Editing a minibinder against a MoaD/ThiS family protein

The target was a MoaD/ThiS family protein from a Spirochaetota bacterium, a member of a family of small sulfur carriers. Its sequence was: MFKKKEIEIKVKLYSGLHKDASIDRYNPDEGYILKIPKGSRVRYVVKQLGLPDIYSLAYFCNGQRIGIFTKLREGDELSCFRPSGGG

The binder was a helical miniprotein of 69 residues, which started as: PRAQEERFIQDFISYQDSANSPDLSRRGKRRLRRRVRRLIRAIRRFLRRHASRILRSFVRMLRQILRNL

A model of the two together, with the target as the first chain:
């Protein structure tokens, strides 16, 4: 009997966000692979990575723009962007 | 190529936000449709030379924006 308490996701960081993240090495072509608890939301991931201004970032997953409270699933690719507007 | 990809992403975010504005006039909708179509063409040209999963997704989303304007 197999029980899976974690899921695996891929995070891609744009707009220079990889420089702010708590990641030893980041490959922009492959992204960063994370194992996170099943049921985790975007907020959990971006806080763990230490990203700044997480409520102001733009998030995308599987070809859709999503919010910071959206639940992630096994195999998801989360892309994080810093919008340049607002000036 | 990476600078151009970031520019496309910023344009996509801006146009999506504009499309969601409740106060968008008929003239504003026409202008936005023109900008969205131009962005789709530019992204497709870029994709002929460079692989980008996120930009392929943007093309799909931009086409949906056009249908809903």
């Amino acid at each position: 009997m197999f029980k899976k308490k974690e899921i695996e996701i891929k995070v891609k960081l744009y707009s220079g966000l990889h420089k702010d993240a708590s990641i030893d090495r980041y490959n922009p072509d492959e992204g960063y692979i994370l194992k996170i608890p099943k049921g985790s939301r975007v907020r959990y991931v971006v806080k763990q990575l230490g990203l700044p201004d997480i409520y102001s970032l733009a998030y995308f997953c599987n070809g859709q723009r999503i919010g910071i409270f959206t639940k992630l699933r096994e195999g998801d690719e989360l892309s994080c962007f810093r919008p340049s507007g607002g000036g | 190529p990476r600078a151009q990809e970031e520019r496309f992403i910023q344009d996509f975010i801006s146009y999506q936000d504009s499309a969601n504005s409740p106060d968008l006039s008929r003239r504003g909708k026409r202008r936005l449709r023109r900008r969205v179509r131009r962005l789709i063409r530019a992204i497709r040209r870029f994709l002929r030379r460079h692989a980008s999963r996120i930009l392929r997704s943007f093309v799909r989303m931009l086409r949906q924006i056009l249908r809903n304007l």

The site on the target combined a strand surface, including A58, F60, Q64, R65 and F81, with the loops holding Y14 and S15, P28 and D29, N62 and G63, and R82 to S84. The binder met it with helices 1 and 3. In the starting model, binder residues I9, F12, I13, I54, F58 and M61 covered target F60 and F81, with polar contacts around them.

All structures and changes in binding described here were computed, and none was checked by experiment. Each trial edited the best design so far, called the baseline, and was compared with it. Edits always refer to binder residues.

Trial 1 made F12R+F58Y, and predicted affinity fell. Both phenylalanines, one on helix 1 and one on helix 3, had rested against target F60. The variant could not be placed on the target with confidence, so its contacts are unknown. Bringing a charge and a hydroxyl to a nonpolar contact was plausibly costly, though the two effects cannot be separated.

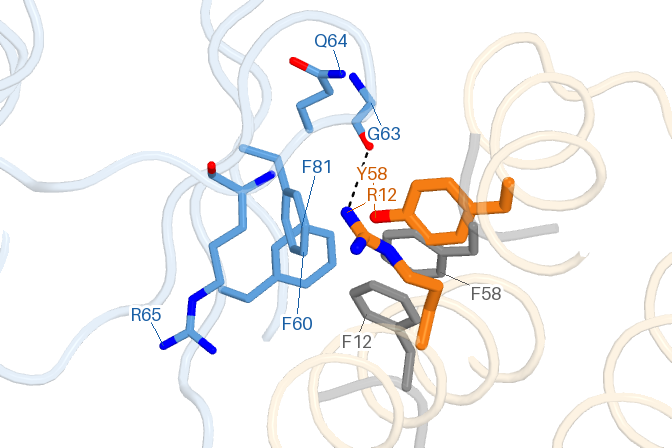
F12R+F58Y near target F60, G63, Q64, R65 and F81, with old side chains in gray, new ones in orange and target residues in blue. Dashes in these pictures mark polar contacts in a single prediction; a bond that most other predictions lack is treated as absent in the text.

Trial 2, R2K+D17Q, was predicted to be harmful. These helix 1 residues had formed salt bridges, R2 with target D29 and D17 with target R65, and the edited binder had no reliable binding arrangement. Lysine keeps the charge of arginine with less reach, while glutamine drops the charge of aspartate, so either pairing may have suffered.

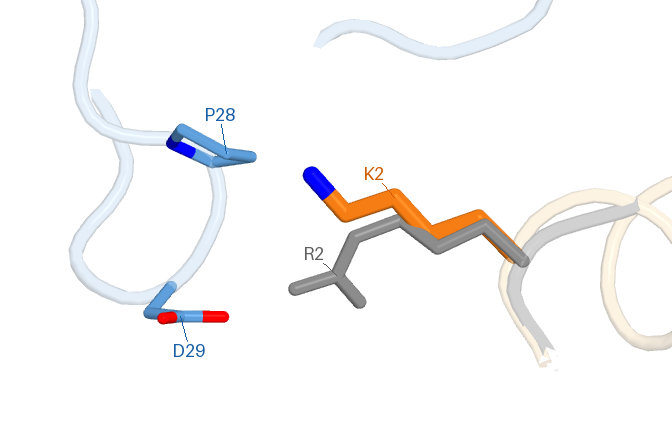
R2K near target P28 and D29, with the variant laid onto the baseline pose.

With Q10I+Q16R in trial 3, predicted affinity fell. On helix 1, Q10 had hydrogen bonded to the backbone of target R82 and S84 and to the S84 side chain, while Q16 had bonded to target R65. The new complex was too uncertain to read. Still, an isoleucine side chain cannot make hydrogen bonds, and an arginine facing R65 could be repelled.

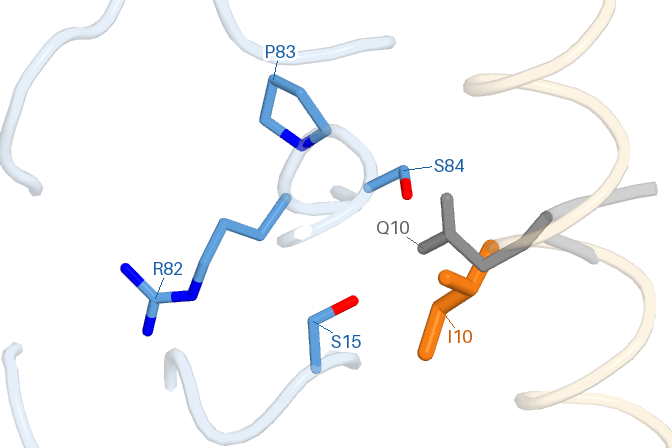
Q10I beside target S15, R82, P83 and S84.

Trial 4 tried Q10T+D17K, which lowered predicted affinity and left the binder's placement unclear. Threonine is polar but probably too short to reproduce the bonds from Q10 to the target loop. Lysine at 17 also put a positive charge where a negative one had paired with target R65.

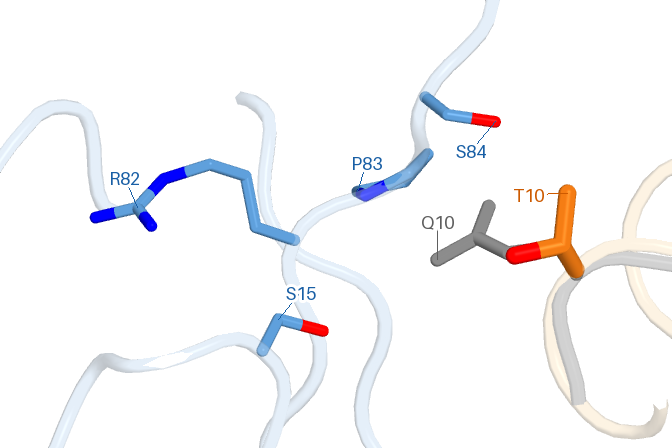
Q10T overlaid on the baseline pose, beside target S15, R82, P83 and S84.

The single edit S57T in trial 5 was predicted to be harmful. S57, on helix 3, had lain against target G63, and no dependable model of the new contact emerged. The extra methyl group may have fitted poorly in the interface as it then stood, but the contacts do not settle the cause.

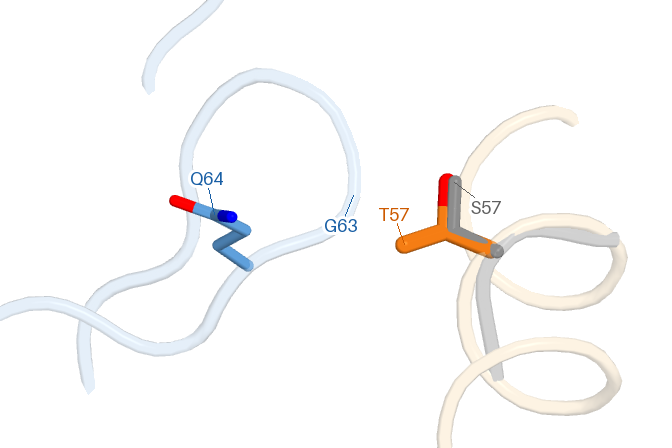
S57T overlaid on the baseline pose, next to target G63 and Q64.

Trial 6 made S14A+F58V, and predicted affinity rose. Position 14 on helix 1 had no lasting target contact before or after, although alanine generally favors a helix more than serine does. V58 only grazed target F60, where F58 had packed against it. Elsewhere, binder I9 traded target Y14 for F60, E6 gained contact with target F81, and I13 reached target A58. The smaller side chain may have let helix 1 settle differently, but neither edit was tested alone. Both entered the baseline.

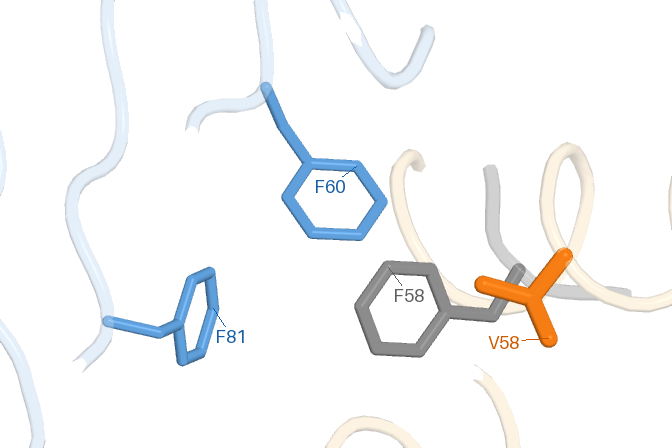
F58V beside target F60 and F81.

In trial 7, I9V+S57T raised predicted affinity sharply. On helix 1, V9 kept the contact I9 had with target F81 and gave up F60. T57 retained the hydrogen bonds that serine was by now making to the target G63 backbone and to Q64, though it no longer packed against G63. Binder R2 exchanged its salt bridge with target D29 for contact with Y14, while binder F12 and I13 lost their contacts with target F60 and A58, respectively.

S57T had been predicted to be harmful in the starting design, so either its effect depended on the surrounding residues or I9V outweighed it. Both edits were carried forward.

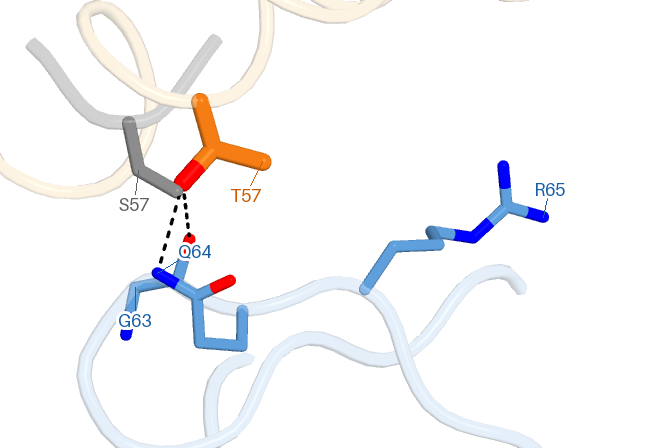
S57T next to target G63, Q64 and R65.

Trial 8, Q10N+S21D, was predicted to be very harmful. In the baseline, Q10 hydrogen bonded to target S15 and S84 and to the backbone of R82 and S84, and it lay against P83. Asparagine, one methylene shorter, only brushed R82, P83 and S84. Position 21, in a binder loop, made no consistent target contact in either form, which pointed to the lost bonds as the likelier cause.

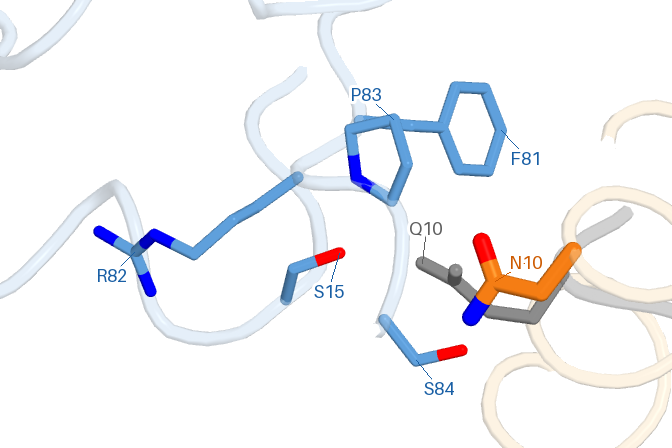
Q10N among target S15, F81, R82, P83 and S84.

Predicted affinity fell steeply with Q10Y in trial 9. Tyrosine packed against target P83 and S84 but made none of the hydrogen bonds that glutamine had. Covering this loop with a ring was apparently no substitute for pairing with its polar groups.

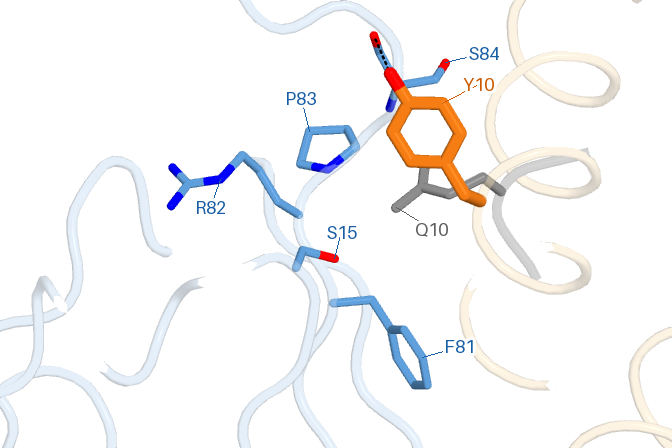
Q10Y among target S15, F81, R82, P83 and S84.

Trial 10 introduced R2W+E6W, and predicted affinity dropped a long way. R2 had touched target Y14 and P28 and bonded to the P28 backbone, despite sitting near the positive charge of target K12. One turn along helix 1, E6 had lain against target Y14 and S15, bonding to both the side chain and backbone of S15. The variant found no trustworthy placement. Two bulky rings may have crowded these loops while removing their polar partners.

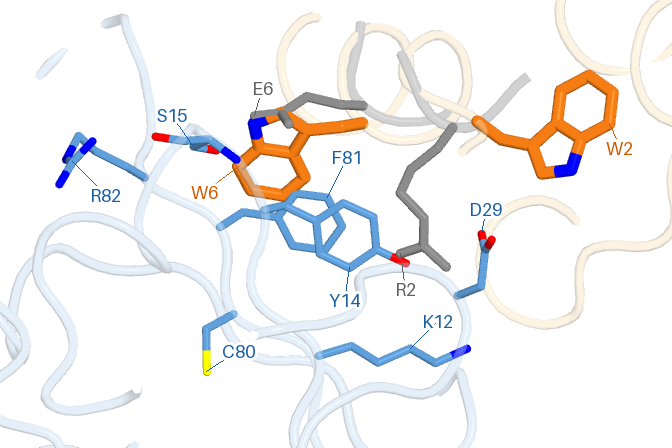
R2W+E6W overlaid on the baseline pose, with target K12, Y14, S15, D29 and C80 to R82.

Trial 11 tested Q10N alone, and it was predicted to be strongly harmful. Again the hydrogen bonds gave way to glancing contact with target R82, P83 and S84. This edit was therefore enough for a large predicted loss without S21D. Since both residues end in an amide, the difference most likely lay in reach.

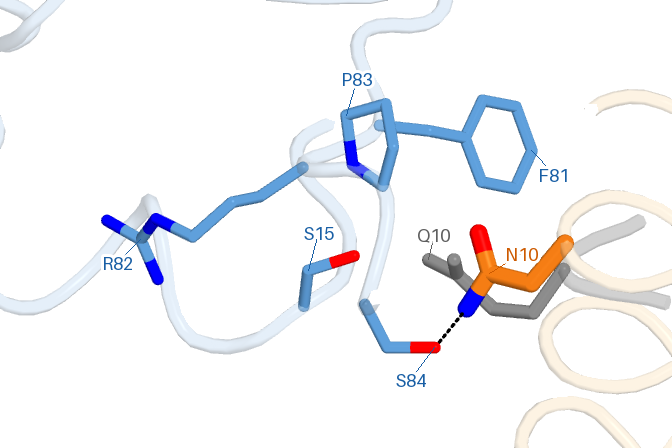
Q10N as a single edit, with target S15, F81, R82, P83 and S84.

R2G+T57N, in trial 12, brought a large fall in predicted affinity. Glycine lost the contacts of R2 with target Y14 and P28. N57 sat against target G63 without the hydrogen bonds that threonine had made to G63 and Q64, and binder Q10 lost its bond to target S15. New packing, of binder F12 on target F60 and binder I13 on target A58 and R65, evidently did not compensate. Either edit could have been mainly responsible.

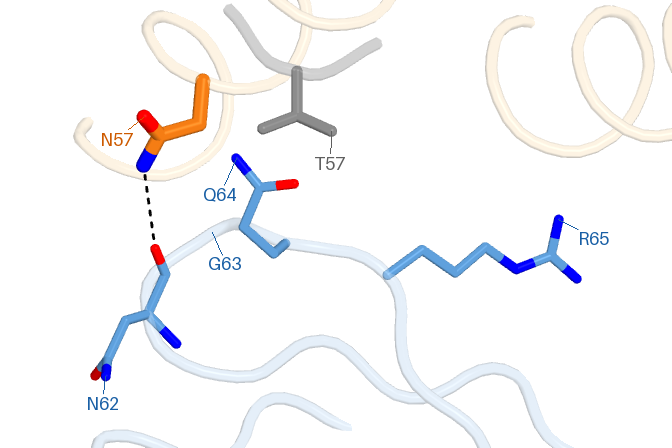
T57N next to target N62, G63, Q64 and R65.

Trial 13 changed helix 3 with R53Q+I54S, and predicted affinity fell heavily. R53 had leaned on target N62, and I54 had contacted both target F60 and F81. The variant's contacts could not be assigned reliably. A small polar serine would probably cover those two rings poorly, although R53Q may have contributed too.

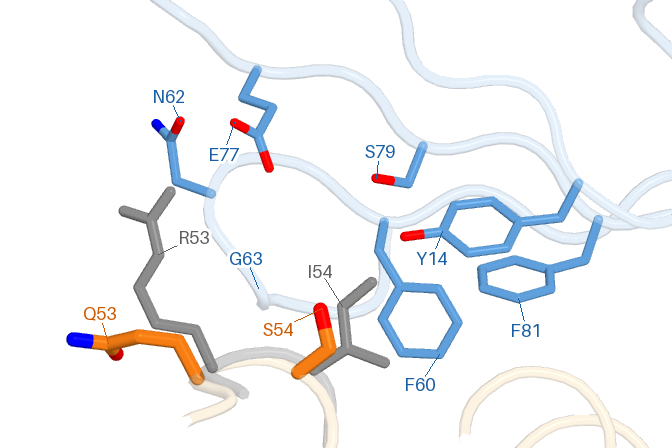
R53Q+I54S overlaid on the baseline pose, with target residues including F60, N62, E77 and F81.

Trial 14 made I13F, which was predicted to be very helpful. In the baseline, I13 on helix 1 touched only target P83, whereas phenylalanine spanned A58, F81 and P83. Binder E5 also gained a hydrogen bond to target Y14, while Q10 stopped packing against P83 but kept its hydrogen bonds. As the only edit, I13F accounted for the gain, probably because its broad ring filled a nonpolar patch between the strands and the loop. It joined the baseline.

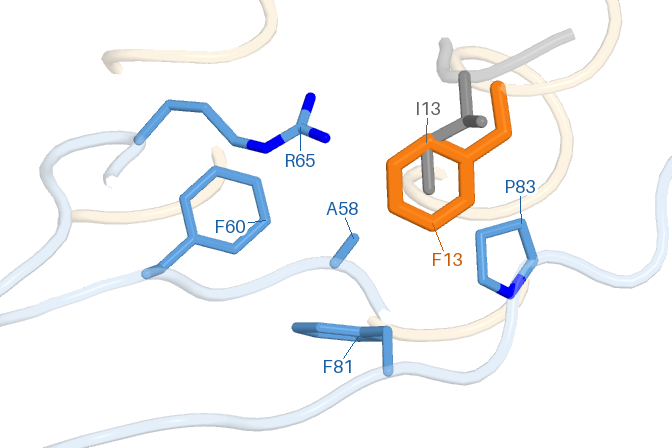
I13F among target A58, F60, R65, F81 and P83.

In trial 15, F13A+N20Q lowered predicted affinity greatly, and the model gave no convincing complex. The lone methyl of alanine could hardly span target A58, F81 and P83 as the ring had. N20, further along helix 1, had made no stable target contact, so F13A was the more likely cause.

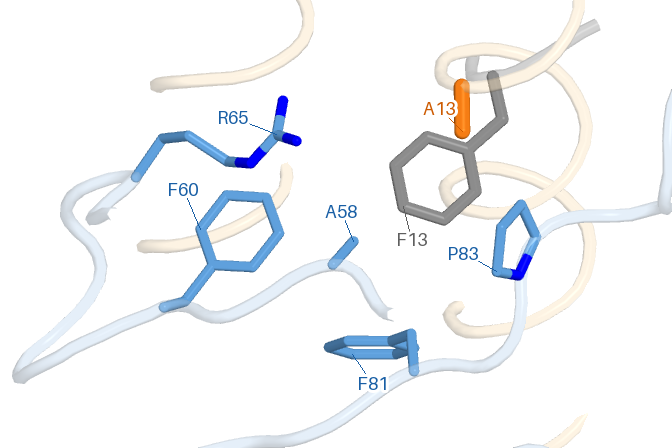
F13A among target A58, F60, R65, F81 and P83.

Trial 16, F13M+Q16K, was predicted to be very harmful. F13 had covered the nonpolar patch, Q16 had only skimmed target R65, and the position of the edited binder was uncertain. Methionine is nonpolar but flexible and lacks a flat face, and lysine would bring a positive charge near R65. Either or both may explain the result.

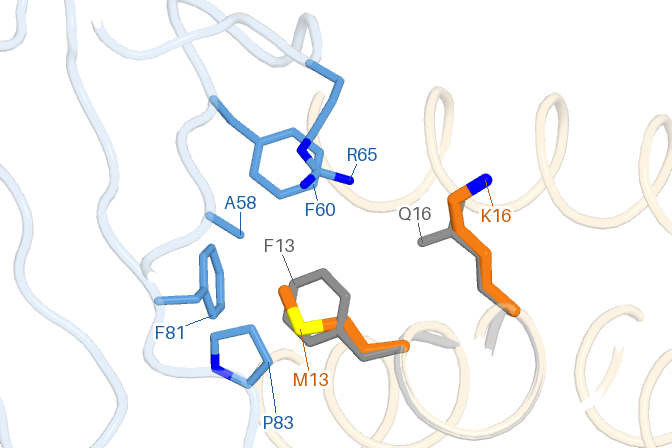
F13M+Q16K overlaid on the baseline pose, with target A58, F60, R65, F81 and P83.

The best design overall came from trial 14 and carried I9V+I13F+S14A+S57T+F58V. Its predicted affinity was far above that of the start, and its interface was modelled with confidence. Its sequence was: PRAQEERFVQDFFAYQDSANSPDLSRRGKRRLRRRVRRLIRAIRRFLRRHASRILRTVVRMLRQILRNL

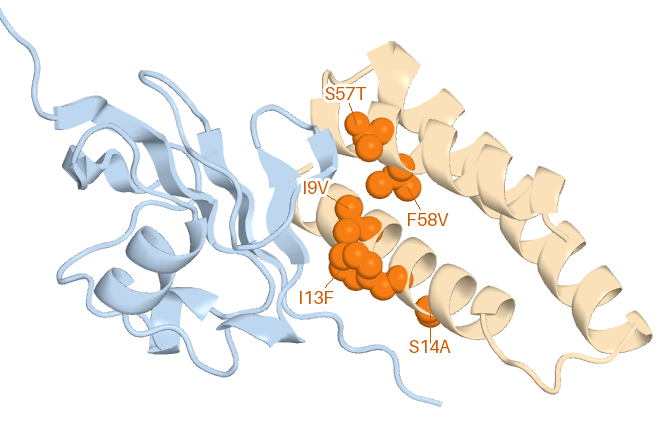
The whole final complex, with the target in pale blue, the binder in pale orange and the side chains that differ from the start as orange spheres.

The predictions favored a nonpolar center with carefully matched side chain sizes: phenylalanine at binder position 13 against target A58, F81 and P83, valine at 9 against F81, and isoleucine at 54 across F60 and F81. Larger was not always preferred, since the valines at 9 and 58 each arrived in a pair of edits that raised predicted affinity.

Around that center, they favored polar side chains able to reach the target's loops. The clearest case was glutamine at 10, bonding to target S15, R82 and S84, where every variant with a replacement was predicted to bind more weakly. With less direct evidence, the preferred design also placed R2 at target Y14 and P28, E5 and E6 at Y14 and S15, R53 at N62, T57 at the G63 backbone and M61 at R65. The predictions argued against a shorter or aromatic residue at 10. From paired edits, they also cautioned against losing the ring at 13, putting polar residues over target F60 and F81, placing tryptophans at 2 and 6, and adding positive charge at 16 or 17 near target R65.